Interviewer: The target is the 3-hydroxyacyl-[acyl-carrier-protein] dehydratase FabZ from Pseudothermotoga lettingae.

Its sequence: MNIDEIKQILPHRFPMLLVDRIVEKSEDHAKAIKNVTASEIFFLGHFPAYPIYPGVLIIEGLAQTAGLMLLNRGESVIPVFAGIDNARFKSEVRPGDVLEYEVWLKERKLGMAKVEAIAKVQGKIVATATLLVGVRKNEK

The starting minibinder: GFDVEITRAYLFQSGFRFILLPFDKDLSADEMKNKFKSILRENNFSEDALKEIDEYFDFLKEVGYDEFLDFMSN

Folding the sequences together gives this model.
């Protein structure tokens, strides 16, 4: 699933669309790629002397990957990122790194999905989190 | 590396800004909403951002606020 196909599912746009490609997608699993380049707008402030990809953007990218797992093309719904639990950041992510996002649907309750999420660089875990993701009708 | 942990929070986004808003299990939905709005005011978020908090808590109340908190933690 390329970026044009992703834009048919998610409402996010530059600079807040934080998933470049979906590598695998099923009803209960997805894998995605985010290239962390030297030209990311977020490095203007984080940090000028030593660019580090912000941990909150890793979590947001994982949530967008979870949304892509849960949603299909042409639906009039958008993902609602309702909460996080047990988010852990284990290593810095720097310009030149390729983030590999992987998410698994664990449970559905209250019209929401509990999703386990892992971010890796070169096969090493850099972040983990539990996400709560719901959906709303896209009427606005 | 380092080992930073976040528990039971809402990652709020407005524009390019992110802020972590931690839940307090001892507060009602309305008390929690007012606390989140107070945090946003202290951090100079707009009135439109405060309205997004109202909409978020309307959603949480629709799904069942206390059950939502339990689902997040268990």
């Amino acid at each position: 699933m390329n970026i044009d196909e992703i834009k048919q599912i998610l409402p996010h746009r530059f600079p807040m669309l934080l998933v470049d490609r979906i590598v695998e997608k099923s009803e209960d699993h997805a894998k995605a790629i985010k290239n962390v380049t030297a030209s990311e707008i977020f490095f203007l402030g984080h940090f000028p002397a030593y660019p580090i990809y912000p941990g909150v953007l890793i979590i947001e990218g994982l949530a967008q990957t979870a949304g892509l797992m849960l949603l299909n093309r042409g639906e009039s719904v958008i993902p609602v990122f309702a909460g996080i639990d047990n988010a852990r950041f284990k290593s810095e992510v720097r310009p030149g790194d390729v983030l590999e996002y992987e998410v698994w649907l664990k449970e559905r309750k209250l019209g929401m999905a509990k999703v386990e999420a892992i971010a890796k660089v070169q096969g090493k875990i850099v972040a983990t989190a539990t996400l709560l993701v719901g959906v709303r009708k896209n009427e606005k | 590396g380092f080992d930073v942990e976040i528990t039971r929070a809402y990652l709020f986004q407005s524009g390019f800004r992110f802020i972590l808003l931690p839940f307090d299990k001892d507060l009602s939905a309305d008390e929690m909403k007012n606390k989140f709005k107070s945090i946003l005011r202290e951090n100079n978020f707009s009135e439109d951002a405060l309205k997004e908090i109202d909409e978020y808590f309307d959603f949480l109340k629709e799904v069942g606020y206390d059950e939502f908190l339990d689902f997040m933690s268990n």

Designer: None of these binders has been made or tested; structures and binding effects alike are predictions.

Interviewer: In the binder, do R to Q at position 8 and A to T at position 9 strengthen predicted binding?

Designer: Yes, and this mutant becomes the parent for subsequent swaps. Both positions, on the binder's first strand, keep their backbone hydrogen bonds to target I84, and position 8 still bonds to target D85. These unchanged contacts don't explain the gain.

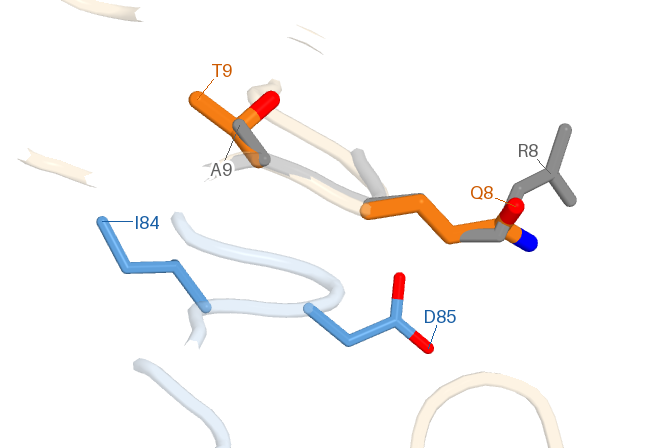
The swaps at positions 8 and 9, old side chains gray and new ones orange, with target I84 and D85 in blue. The close-ups each come from a single predicted structure, whose polar contacts are dashed; the text counts only contacts that most of the models share.

Interviewer: Say whether F to Q at position 23 with E to R at position 55 hurts or helps.

Designer: It hurts predicted binding badly. The binder's loop residue F23 has no lasting target contact, and its second-helix E55 only grazes target R136, yet the mutant cannot be placed reliably. Those sparse contacts leave the cause unclear.

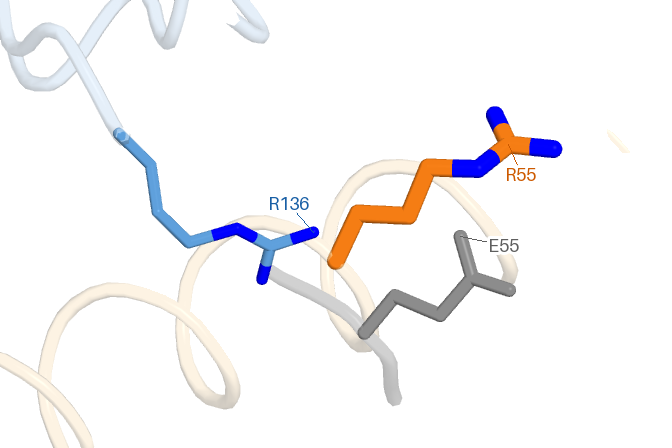
E to R at position 55, with target R136.

Interviewer: Do F to L at position 18, F to E at position 68 and S to A at position 73 reduce affinity?

Designer: Yes, predicted affinity falls sharply, and no dependable binding arrangement emerges. In the parent, second-strand F18 lies against target M16, V56, L57 and E60, while third-helix F68 covers target A82, M112 and L132; binder S73 is peripheral. Shrinking one hydrophobic anchor and charging another probably undermines the interface.

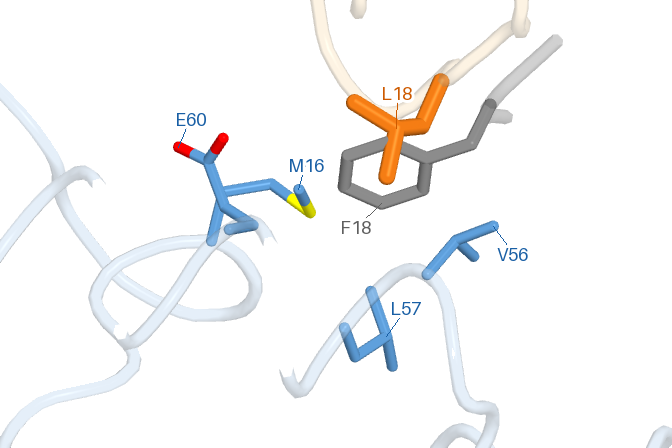
F to L at position 18, with target M16, V56, L57 and E60.

Interviewer: Do Q to E at position 8 and F to Q at position 59 give stronger binding than the parent's?

Designer: No, predicted binding weakens. Binder E8 keeps the backbone bonds but brings negative charge near target D85, and second-helix position 59 loses its hold on target V80 and M112. Either could contribute.

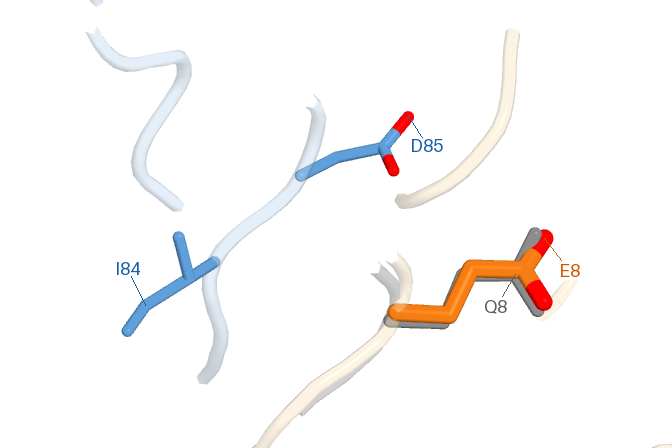
Q to E at position 8, with target I84 and D85.

Interviewer: Does G to N at position 15 with F to L at position 18 help or hurt?

Designer: It hurts, by prediction. Binder loop position 15 has little contact to lose. Binder L18 still meets target M16 and L57 but misses V56 and E60, suggesting that leucine underfills the site.

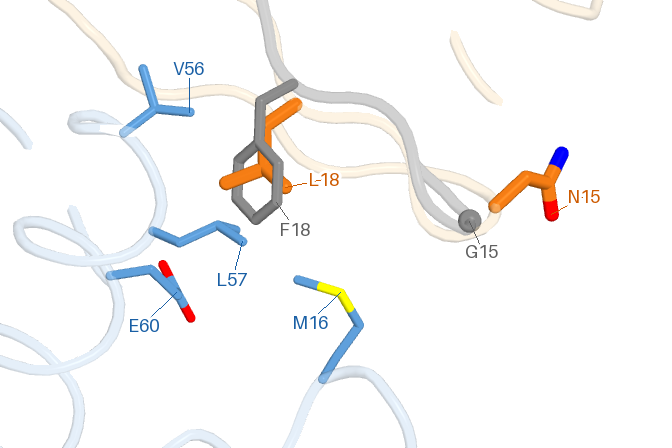
The swaps at positions 15 and 18, with target M16, V56, L57 and E60.

Interviewer: Is affinity reduced by F to W at position 18 and F to H at position 59?

Designer: Yes, the predicted loss is large. The bulkier binder W18 gains target F42 but loses E60. The more polar binder H59 leaves target V80 and only brushes M112. Either ring may fit poorly.

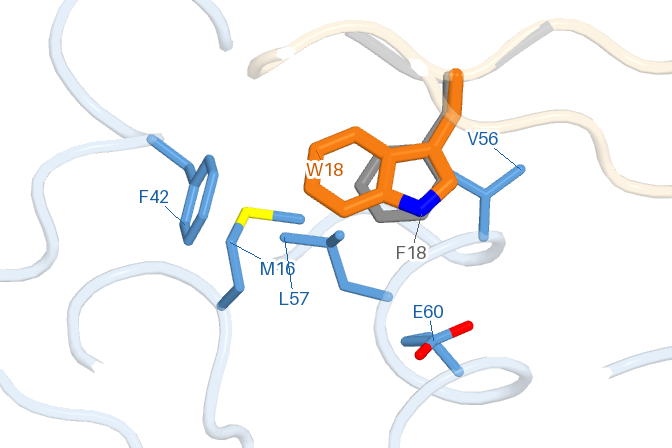
F to W at position 18, with target M16, F42, V56, L57 and E60.

Interviewer: Do E to Q at position 5 and Y to V at position 56 strengthen binding?

Designer: No, modelled binding is far weaker. Binder position 5 trades its salt bridge with target R88 for a hydrogen bond to N86. On the binder's second helix, short V56 cannot reproduce tyrosine's packing and hydrogen bond to the backbone of target A82.

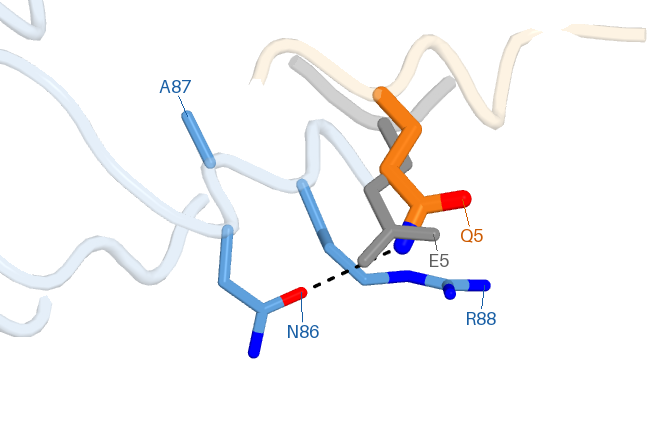
E to Q at position 5, with target N86, A87 and R88.

Interviewer: Say whether F to D at position 71 with M to Y at position 72 helps or hurts.

Designer: It hurts greatly in the prediction. Binder F71, on the third helix, spans target E107, K109, M112, K114 and L132; aspartate offers just a salt bridge to K109. Binder Y72 retains target L132 and exchanges G83 for D85 and K114, apparently without compensating.

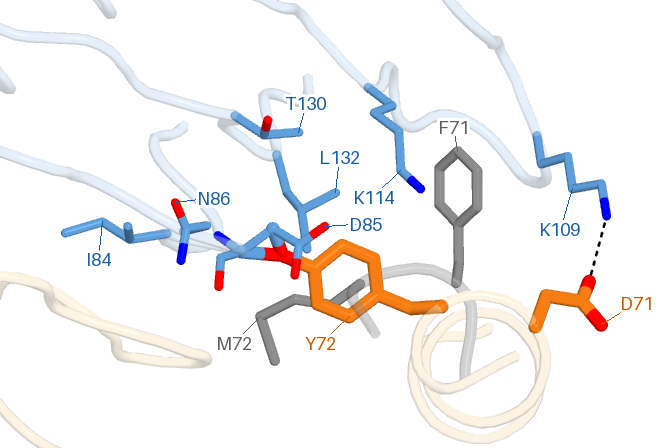
The swaps at positions 71 and 72, with target D85, K109, K114 and L132.

Interviewer: Do V to I at position 4, F to M at position 16 and V to F at position 63 reduce affinity?

Designer: No, they raise predicted affinity, making this the new parent. Binder I4 adds packing to its backbone bond with target F89. The binder's flexible loop residue M16 reaches beyond target P15 to I41 and F42, and binder F63 extends from target M112 to K109 and L110. Broader hydrophobic coverage probably helps, though no swap can be credited alone.

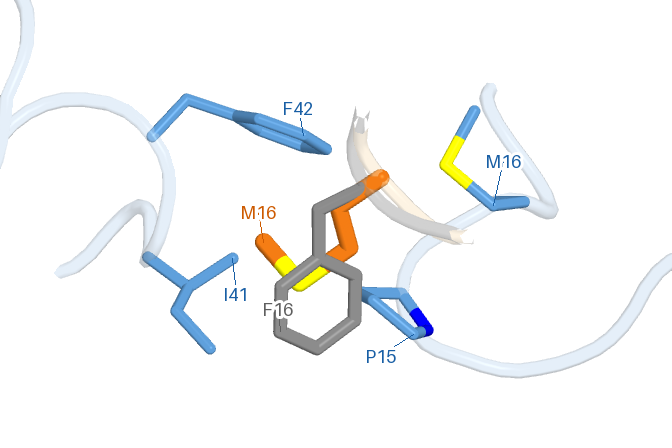
F to M at position 16, with target P15, M16, I41 and F42.

Interviewer: Do F to A at position 2 and F to V at position 71 tighten binding?

Designer: No, computed binding weakens. Binder A2 largely gives up target F89, K90 and S91. Binder V71 keeps its backbone bond to target K114 but nestles against only L132. Both replacements seem too small.

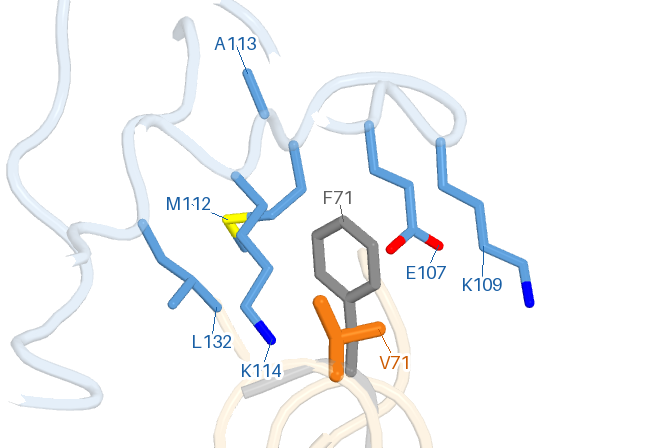
F to V at position 71, with target E107, K109, M112, K114 and L132.

Interviewer: Does D to I at position 3 with T to S at position 7 hurt or help?

Designer: Neither, by prediction, so the parent stays. Binder position 3 loses its salt bridge to target R88, which therefore looks dispensable. Binder position 7 only skims target I84 through N86 either way.

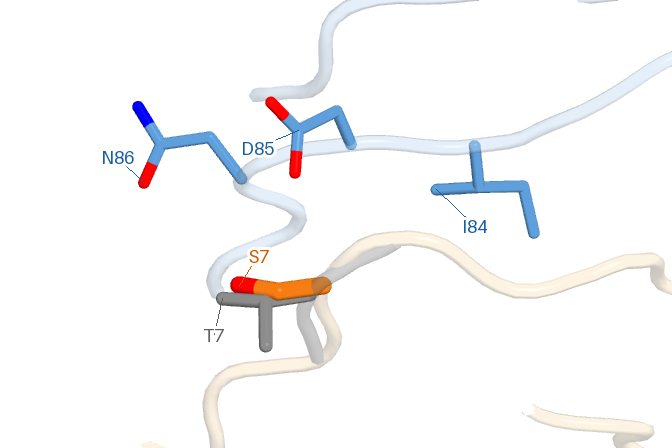
T to S at position 7, with target I84, D85 and N86.

Interviewer: Do F to D at position 2, Y to N at position 56 and N to Q at position 74 lower affinity?

Designer: Yes, predicted affinity drops steeply. Binder D2 lets go of target F89 through S91, and binder N56 abandons target A82 to bond with V80's backbone. A new backbone bond from binder Q74 to target K114 seems a poor exchange for those aromatic contacts.

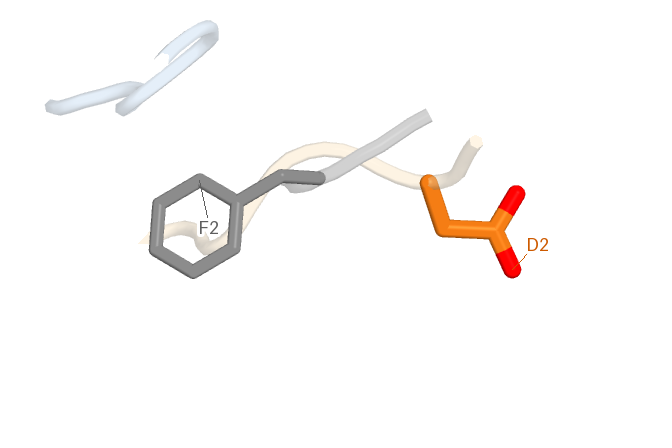
F to D at position 2, with the parent laid onto the mutant's pose and no target residue close enough to draw.

Interviewer: Is binding stronger with D to E at position 3, I to T at position 6 and F to E at position 63?

Designer: No, it is predicted to be much weaker. Binder position 3 trades its target R88 salt bridge for contact with K90, binder T6 shifts its packing from target F89 to A87, and binder E63 loses target K109. Polar replacements at hydrophobic contacts plausibly matter.

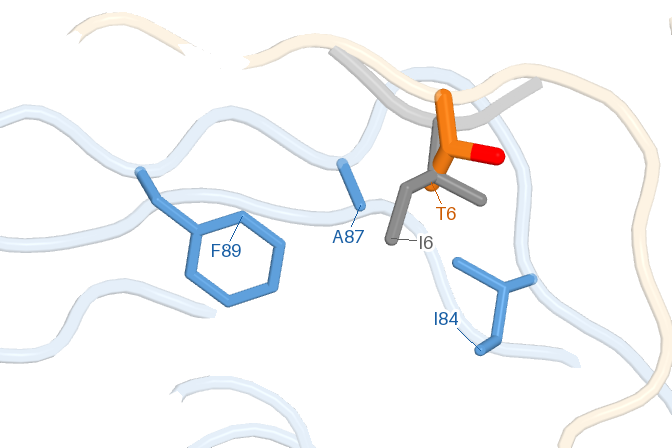
I to T at position 6, with target I84, A87 and F89.

Interviewer: Say whether F to I at position 59 with F to H at position 71 hurts or helps.

Designer: It hurts modelled binding severely. Binder I59 keeps target V80 and adds R136, while binder H71 keeps target E107, L132 and the K114 bond. Both lose target M112, among other contacts, which may call for larger nonpolar rings.

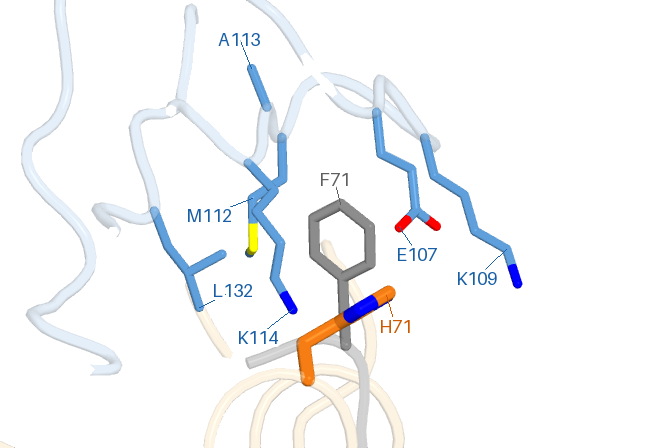
F to H at position 71, with target E107, K109, M112, K114 and L132.

Interviewer: Do T to W at position 9, M to H at position 16 and S to H at position 73 reduce affinity?

Designer: Yes, by a wide predicted margin. Binder W9 keeps its backbone bond and binder H73 gains a hydrogen bond to target D85, but binder H16 loses target I41 and F42. That loss, or tryptophan's bulk, may be responsible.

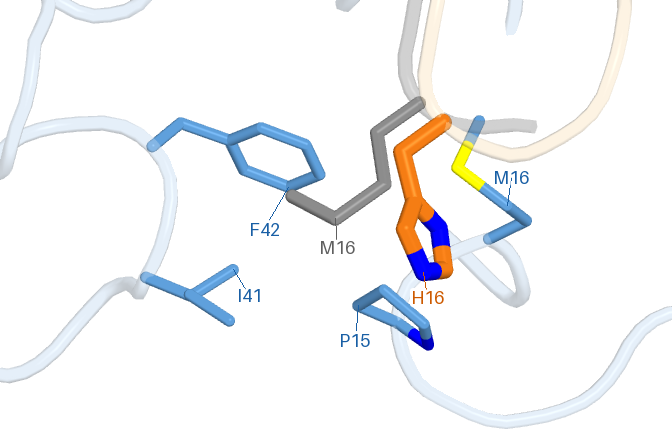
M to H at position 16, with target P15, M16, I41 and F42.

Interviewer: Do Q to N at position 8 and G to A at position 15 bring stronger binding?

Designer: No, predicted binding is far weaker, with no trustworthy placement. The parent's Q8 pairs with target I84 and D85 through its backbone, and its G15 hardly meets target M16. The loop might need glycine's flexibility, but the contacts don't settle it.

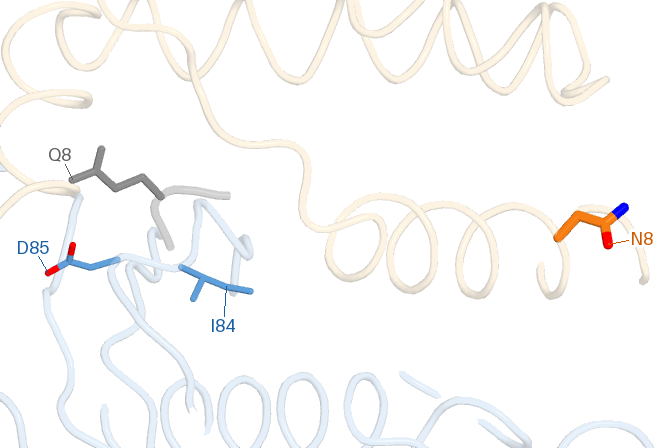
Q to N at position 8, with the mutant laid onto the parent's pose beside target I84 and D85.

Interviewer: Do F to Y at position 2, F to Y at position 63 and E to D at position 67 help or hurt?

Designer: Neither; predicted binding roughly matches the parent's, and the parent stays. Binder Y2 still covers target F89 and S91, and binder Y63 target L110 and M112. Binder positions 63 and 67 both lose target K109, salt bridge included, suggesting those contacts are secondary.

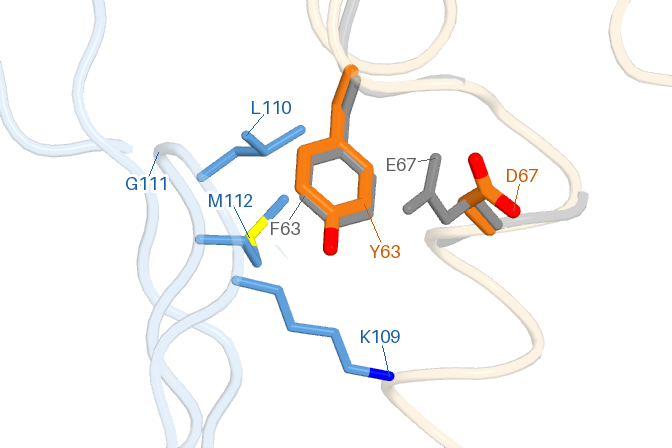
The swaps at positions 63 and 67, with target K109 through M112.

Interviewer: Do F to Y at position 59 and M to L at position 72 reduce affinity?

Designer: No, predicted affinity is about unchanged, and the swaps aren't kept. Binder Y59 retains target V80 and M112 and adds a hydrogen bond to V135's backbone; binder L72 retains target L132. Similar chemistry seems to preserve the fit.

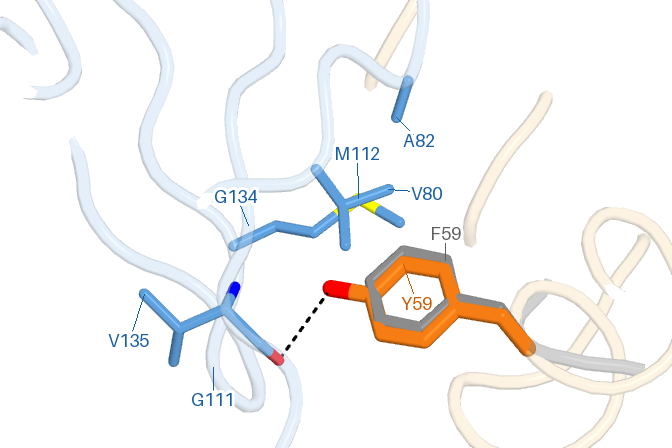
F to Y at position 59, with target V80, M112, G134 and V135.

Interviewer: Which design comes out best?

Designer: The predictions favor the one combining R to Q at position 8, A to T at position 9, V to I at position 4, F to M at position 16 and V to F at position 63.

Its sequence: GFDIEITQTYLFQSGMRFILLPFDKDLSADEMKNKFKSILRENNFSEDALKEIDEYFDFLKEFGYDEFLDFMSN

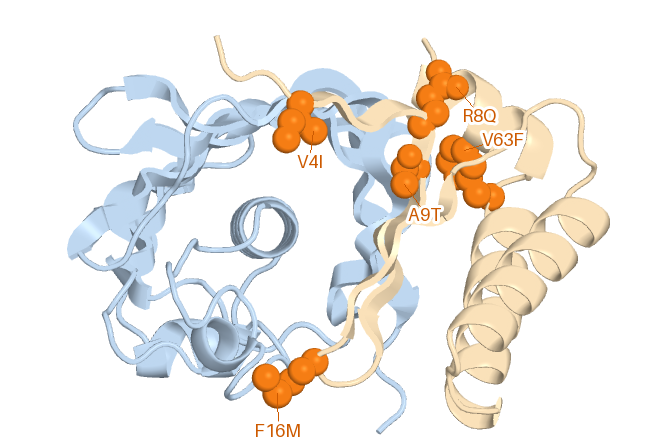
The final complex, target pale blue and binder pale orange, with side chains that differ from the start as orange spheres.

Interviewer: What does this target want from a binder?

Designer: The predictions favor a strand paired with the backbone of target I84 through F89, with an aromatic at binder position 2, hydrophobic residues at 4 and 6, and glutamate at 5 facing target R88. Binder M16 suits target P15, I41 and F42, while binder F18 suits the site around target V56 and L57.

On the binder's helices, they favor Y56 for target A82, phenylalanine or tyrosine at 59 and 63, and phenylalanine at 68 and 71, covering target V80, M112 and L132. Methionine or leucine serves at binder position 72, and the salt bridges from binder D3 and E67 look optional.

Because the swaps come in groups, these preferences are inferences. Still, the predictions argue for keeping binder Q8 and G15, and against replacing the aromatic anchors with small, charged or strongly polar side chains.